The target was a winged helix-turn-helix transcriptional regulator from Actinomycetes, and the sequence used may be only one domain of it. Proteins of this family typically bind DNA and control transcription. The binder was a minibinder of 71 residues whose interface was built from two helices. Everything told here about structures and outcomes came from computation; nothing was measured in a laboratory.

Target sequence: MSGLSTAVRVRILAHLLDSPATVTELTQDLGLSQAAVSNHLRILRHLNLAKGTREGKNVVYSLPDNHVRTMISEIFEHIQHEDDDFQ
Starting binder sequence: MSSRREARLRFLQSLARQLHEQFEEAIRRLEEDDDGDEDYVEAAREMSADLRELTARVIESRERRLRRERQ

Co-folded model of the target and the binder:
């Protein structure tokens, strides 16, 4: 639909909206390199759009609060209904 | 016009403003680091701009719906 729905950053956020994830899970599910996923997560954390929590030997990433979750959810709903017939 | 829809729009506008201010502050801190990684700063700018544009479109879409309901 829009070019923004294919951006790596948006794809990572969409995954986190559905469930928390480790870097390994994100690389596998999104088909991205570990370096690319780690770099984007670092930026997302800096912008306070992701947080990392240590669970055992891994760091699990998630959306940091309900306000971020709400806006990301609204963005994806809008992308799915971006076509010109929205009423 | 439903007051719930208007309240939701105001909430989303406030949230978008909060996120925008948060992004601007984060970018400013990165730019002030003279020895910072310029590729990282540019990536952060791009991400912030993409998300600002998406939130603006969400807000505009809801505003248009409210205007049509008033007409």
């Amino acid at each position: 639909m829009s070019g923004l729905s294919t951006a790596v950053r948006v794809r990572i956020l969409a995954h986190l909206l559905d469930s928390p994830a480790t870097v390994t899970e994100l690389t596998q599910d999104l088909g991205l390199s570990q370096a690319a996923v780690s770099n984007h997560l670092r930026i997302l954390r800096h912008l306070n759009l992701a947080k990392g929590t240590r669970e055992g030997k891994n760091v699990v990433y998630s959306l940091p609060d309900n306000h971020v979750r709400t806006m990301i959810s609204e963005i994806f709903e809008h992308i799915q209904h971006e076509d010109d017939d929205f009423q | 016009m439903s007051s719930r829809r208007e309240a939701r729009l105001r909430f989303l506008q406030s949230l978008a403003r909060q996120l925008h201010e948060q992004f601007e502050e984060a970018i400013r801190r990165l730019e002030e680091d003279d020895d910072g990684d310029e590729d990282y700063v540019e990536a952060a700018r791009e991400m912030s701009a993409d998300l600002r544009e998406l939130t603006a479109r969400v807000i505009e879409s809801r505003e248009r719906r409210l205007r049509r309901e008033r007409q």

In the predicted complex, both binder helices lay against helical parts of the target. Helix 1 of the binder placed a run of nonpolar side chains there: L15 packed on the target's H67, T70 and M71, L19 on M71, F23 on L47 and L49, and L30 on H46. Near its start, R8 formed a salt bridge with the target's E74, and further along, Q22 hydrogen-bonded to the backbone of L47. Helix 2 mixed charge with grease. E46 and D50 formed salt bridges with the target's R9, and R62 formed one with E74, while M47, L51, L54 and V58 packed on largely nonpolar surface. This design served as the reference until a candidate was predicted to beat it.

The opening candidate carried L to M at position 19, in helix 1. With it in place, the binder was predicted to bind the target about as well as the reference, which stayed unchanged. L19 had packed on the target's M71, and M19 did the same. Both side chains are nonpolar and similar in size, which probably explains the tie. Elsewhere, binder Q22 lost its hydrogen bond to the backbone of L47 and its packing on N48, and the contacts do not show why that loss carried no predicted cost.

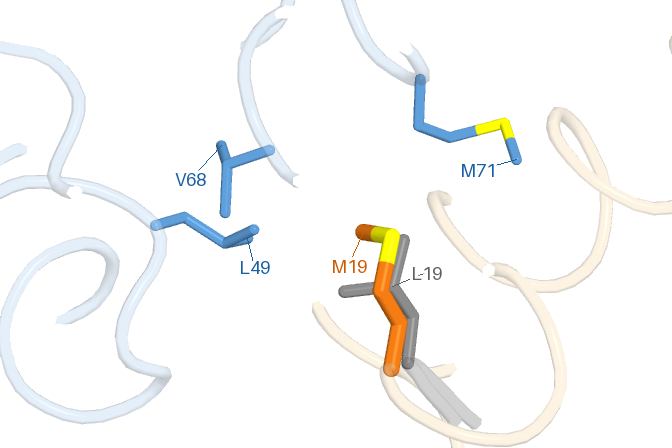
L to M at position 19, with the old side chain in gray, the new one in orange and the target's L49, V68 and M71 in blue. Dashes in these pictures mark polar contacts in a single prediction; the discussion ignores those that don't recur across predictions.

Next came L to M at position 30, toward the far end of helix 1. Once this substitution was adopted, the binder was modelled as binding the target much as before, and the reference was kept. L30 had rested against the target's H46, and M30 rested there too. One flexible nonpolar side chain had replaced another, so the surface offered to H46 probably changed little.

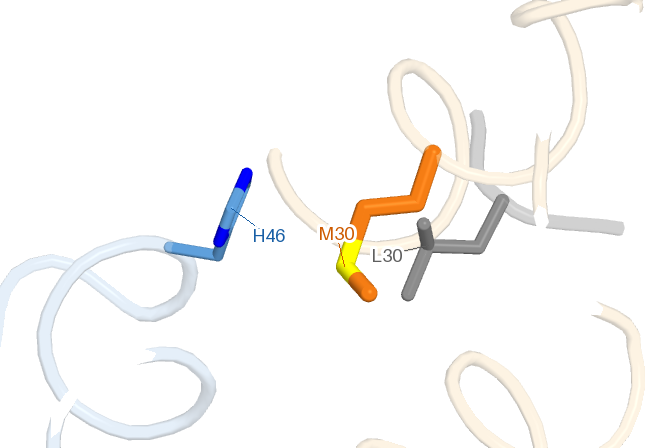
L to M at position 30, shown beside the target's H46.

The following candidate had A to L at position 16, also in helix 1. Set against the reference, it was predicted to underperform by a wide margin, and it was dropped. A16 had only grazed the target's M71. For L16 the model gave no placement it could trust, so no new contacts can be read. Leucine is considerably larger than alanine, and a likely reading is that this spot had little space to spare.

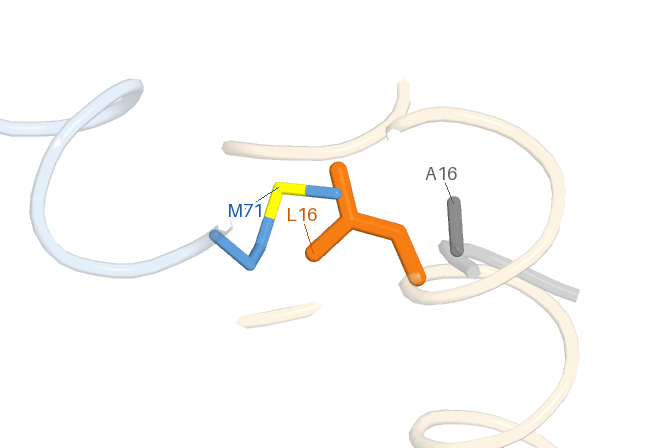
A to L at position 16, with the variant laid onto the earlier design's pose near the target's M71.

Then L to N was tried at position 15, one residue earlier in the same helix. The variant was computed to be affinity-lowering, by a plain margin, and the reference stood. L15 had packed on the target's H67, T70 and M71; N15 kept only faint contact with them. Binder F11 picked up packing on T70, but that did not make up the difference in the prediction. Asparagine is polar and a poor partner for a nonpolar side chain such as M71, which probably accounts for the weaker result.

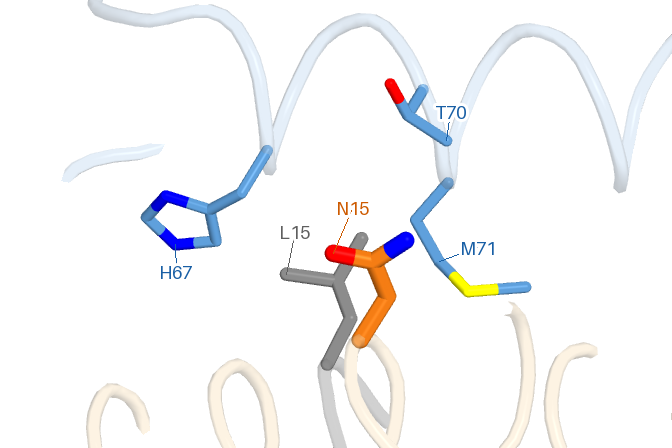
L to N at position 15, facing the target's H67, T70 and M71.

Another helix 1 candidate carried Q to E at position 18. Against the target, it was predicted to perform on par with the reference, which was retained. Q18 had made only slight contact with the target's H67, whereas E18 formed a hydrogen bond to it. Glutamate brings a negative charge that can suit a histidine, yet the added bond gave no predicted advantage, and the contacts do not say why.

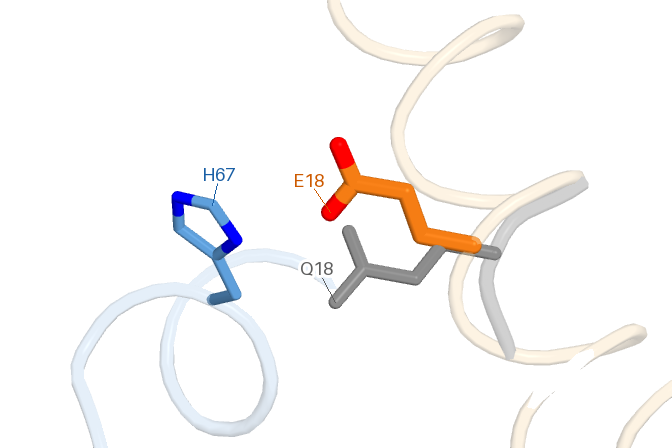
Q to E at position 18, drawn with the target's H67.

Attention moved to helix 2, with L to P at position 51. With this substitution in place, the binder was predicted to bind the target far worse, so it was not carried forward. L51 had packed on the target's L13, a nonpolar pairing. No reliable pose emerged for P51. Proline fits badly in the middle of a helix because its ring restricts the backbone and removes a hydrogen-bonding group, so the helix itself was probably disturbed.

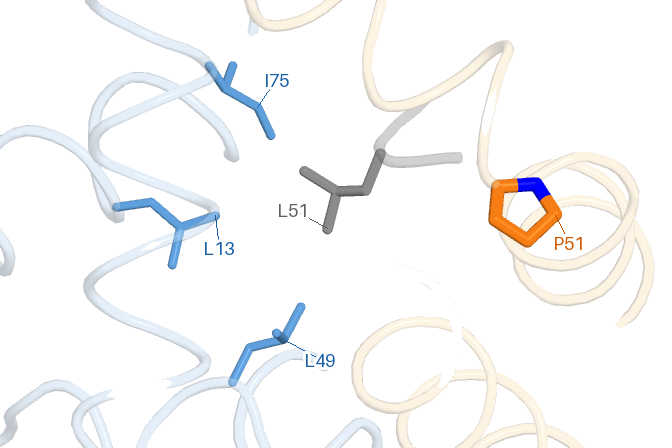
L to P at position 51, with the variant laid onto the earlier design's pose near the target's L13, L49 and I75.

Further along helix 2, a candidate replaced V with Y at position 58. Once that was done, the binder was modelled as holding the target much more loosely, and the reference remained. V58 had nestled against the target's E74, I75 and H78. The prediction for Y58 was too uncertain to assign it contacts. Tyrosine is much bulkier than valine and adds a polar hydroxyl, so the larger ring may not have fitted where valine had.

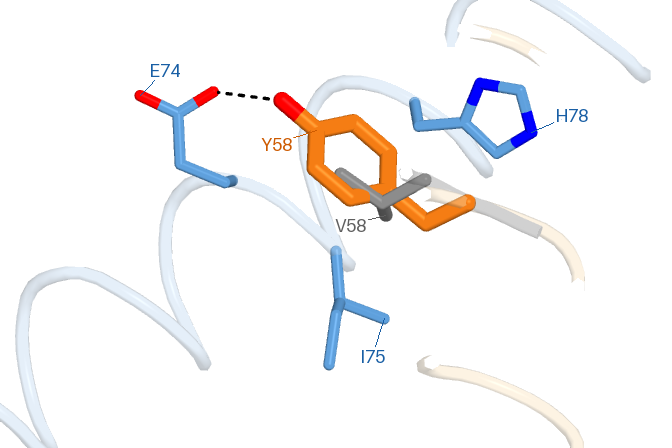
V to Y at position 58, shown with the target's E74, I75 and H78.

The next substitution was E to Y at position 46, near the middle of helix 2. Measured against the reference, the candidate was predicted to fall far behind, and it was set aside. E46 had formed a salt bridge with the target's R9. With Y46, the model could not commit to an arrangement. Tyrosine carries no negative charge to pair with arginine, and losing that attraction plausibly contributed to the result.

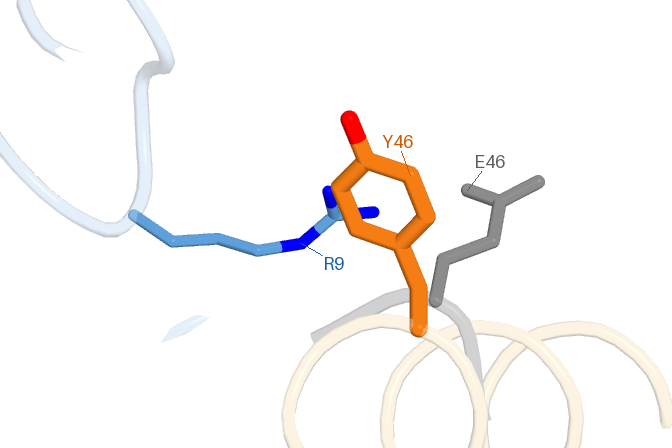
E to Y at position 46, with the variant laid onto the earlier design's pose beside the target's R9.

Position 51 was then revisited, this time with L to H. This variant was also computed to be strongly affinity-lowering, and L51 stayed in the reference. Again, its packing on the target's L13 was what stood to be lost, and H51 had no dependable placement. Unlike proline, histidine is at home in a helix, so backbone disruption is a less natural explanation here. Its polar ring is a poorer match for leucine, which suggests that nonpolar character mattered at this position too.

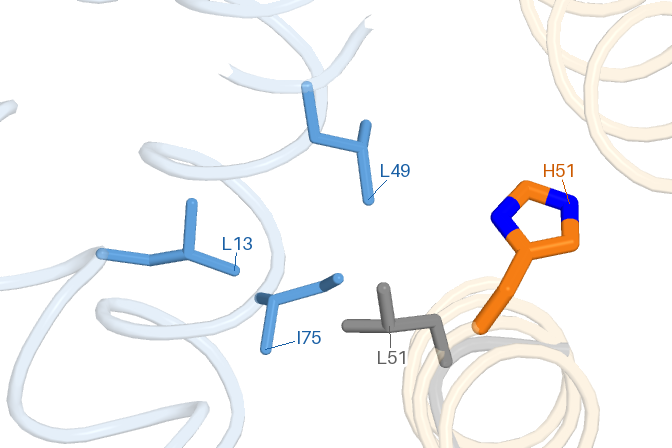
L to H at position 51, with the variant laid onto the earlier design's pose near the target's L13, L49 and I75.

At position 44, in the earlier part of helix 2, a candidate carried A to L. Against the target, it was predicted to perform far worse than the reference, which did not change. A44 had touched the target's I43 and L47 only lightly. Although leucine would seem chemically suited to such nonpolar neighbors, no trustworthy pose was found for L44. Its extra bulk is the likeliest problem.

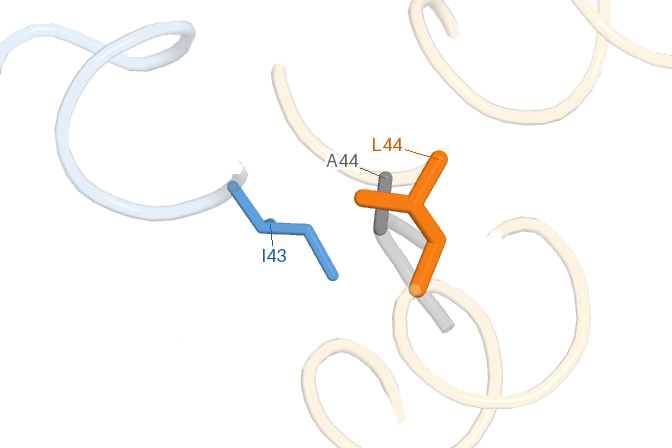
A to L at position 44, drawn with the target's I43.

One residue earlier in the helix, A to W was tried at position 43. With W43 in place, the binder was predicted to bind the target worse, by a plain margin, and A43 was kept. The alanine had made light contact with the target's R9 and I43. The tryptophan packed on N39, H40 and I43, and binder Y40 gained a hydrogen bond to the backbone of I43. The new contacts therefore looked richer while the prediction fell. Fitting so large a side chain may have carried a cost that the contacts do not reveal.

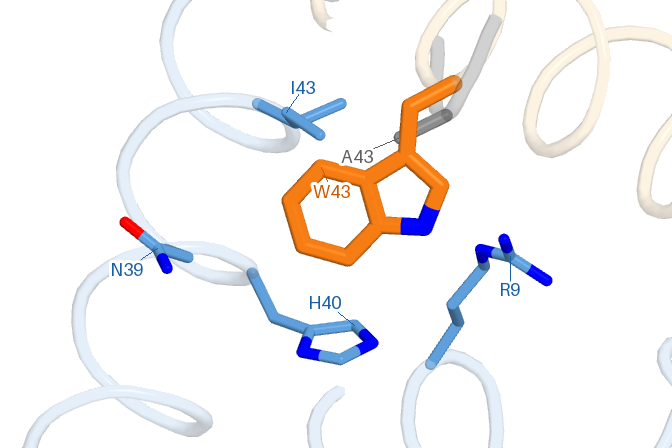
A to W at position 43, among the target's R9, N39, H40 and I43.

Still in helix 2, the next candidate had M to A at position 47. Once it was adopted, the binder was modelled as binding the target more tightly, by a plain margin, so A47 was carried forward in a new reference. M47 had packed on the target's R9, I43, L44 and L47, whereas A47 kept only R9. Elsewhere, binder A26 gained packing on H46. The contacts alone would not have forecast a gain. One tentative reading is that the smaller side chain relieved crowding.

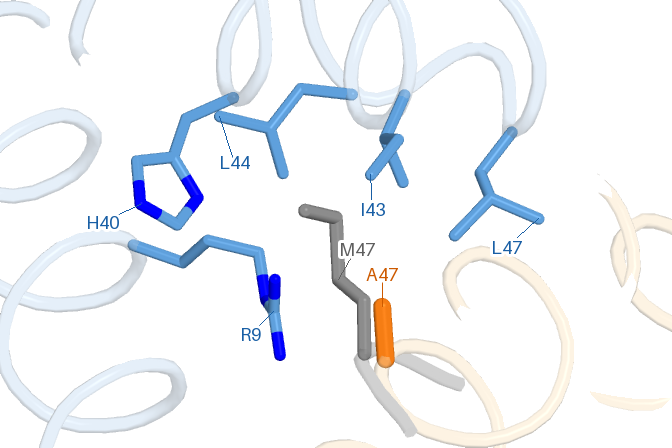
M to A at position 47, with the target's R9, H40, I43, L44 and L47 in view.

On that new background, T to M was tested at position 55, in the second half of helix 2. The candidate was predicted to match the reference, so T55 remained. Threonine had packed on the target's M71, and methionine did likewise. The longer, nonpolar side chain was evidently tolerated in the model, but it brought no predicted benefit.

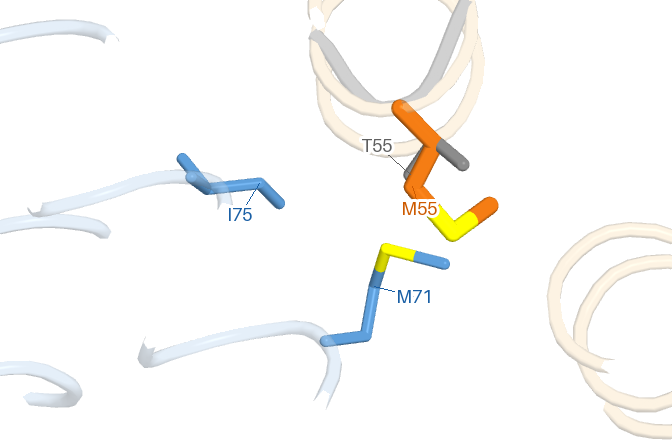
T to M at position 55, shown with the target's M71 and I75.

Position 15 in helix 1 then came up again, with L to I. This variant was computed to be affinity-enhancing, by a plain margin, and I15 joined A47 in the reference. I15 packed on the target's H67, T70 and M71, just as L15 had. Around it, binder F11 gained packing on H67, and L12 gained packing on M71. Isoleucine is as nonpolar as leucine but differently branched, and that change of shape may have let its neighbors settle closer to the target.

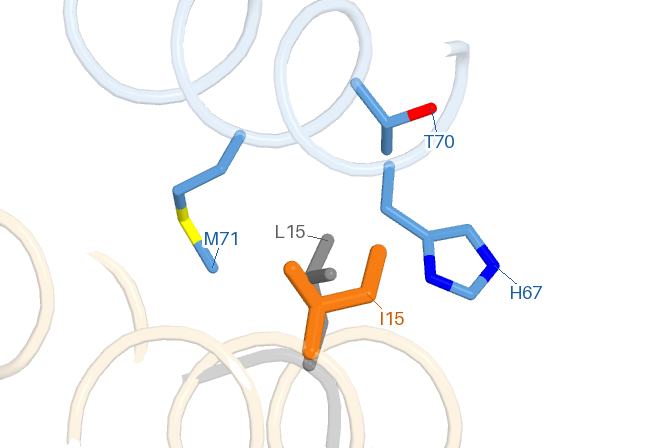
L to I at position 15, against the target's H67, T70 and M71.

A second substitution at position 44 followed, now A to K. Against the target, the candidate was predicted to perform far worse than the reference, and A44 was retained. As before, the alanine had only brushed the target's I43 and L47, and K44 received no placement worth trusting. Lysine is long and charged where leucine is nonpolar, yet both fared badly. Their shared feature is size, which is the simplest inference for this position.

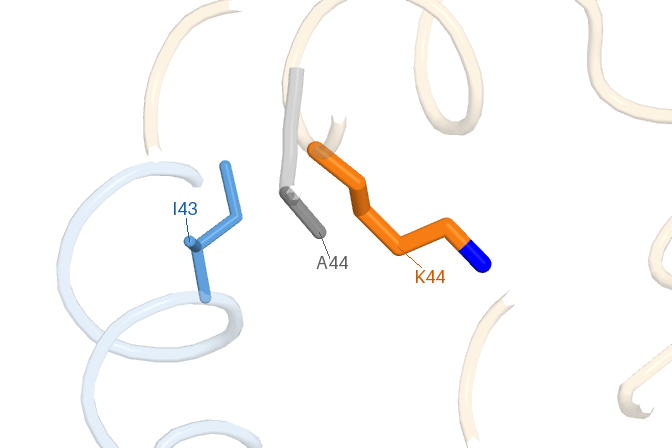
A to K at position 44, near the target's I43.

Toward the end of the helix 2 interface, a candidate carried R to H at position 62. With H62 in place, the binder was predicted to bind the target better, by a plain margin, and the substitution was carried forward. R62 had formed a salt bridge with the target's E74, while H62 formed a hydrogen bond to the same residue. Histidine is shorter and less strongly charged than arginine but can still partner a glutamate. Why the exchange helped is not clear from the contacts.

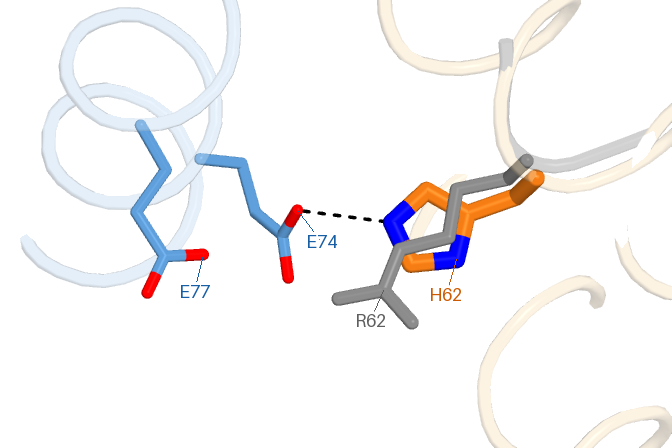
R to H at position 62, shown with the target's E74 and E77.

The overall best design was therefore the reference carrying A47, I15 and H62 together, and it was predicted to be far better than the starting design.

Final binder sequence: MSSRREARLRFLQSIARQLHEQFEEAIRRLEEDDDGDEDYVEAAREASADLRELTARVIESHERRLRRERQ

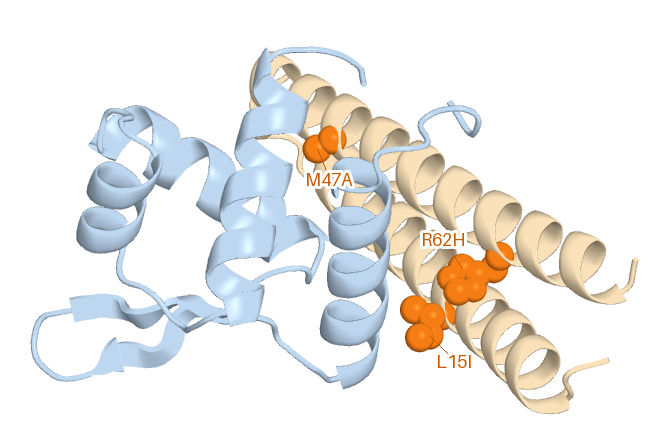
The whole final complex, with the target in pale blue, the binder in pale orange and the side chains that differ from the start as orange spheres.

In its predicted interface, R8 still formed a salt bridge with the target's E74, and H62 hydrogen-bonded to that same residue. Q18 now hydrogen-bonded to H67, Y40 to H46, and D50 to S2 and T6 in place of its earlier salt bridge with R9. These shifts appeared in the finished design as a whole, so they cannot be credited to any one substitution.

Taken together, the predictions favor a binder that lays a nonpolar stripe along helix 1 against the target's H67, T70 and M71. Position 15 sits at its center: isoleucine was preferred to leucine, and polar asparagine was disfavored. Position 19 accepted either leucine or methionine facing M71, as did position 30 facing H46. At position 18, glutamine and glutamate ranked alike.

On helix 2, position 51 appears to need a nonpolar side chain; leucine was favored over both proline and histidine. Position 58 favored compact valine over tyrosine, and position 55 accepted threonine or methionine. Near the target's R9, the predictions favored glutamate over tyrosine at position 46, consistent with a role for negative charge. Near E74, they favored a side chain that can pair with glutamate, with histidine preferred to arginine at position 62.

The clearest thing to avoid is added bulk where the helices run close to the target. Alanine was favored over every larger side chain tried at positions 16, 43 and 44, and over methionine at position 47. Tryptophan at position 43 adds a caution: more visible contacts did not mean stronger predicted binding. Each of these preferences rests on only one or two substitutions, so they are best treated as hypotheses for experiments to test.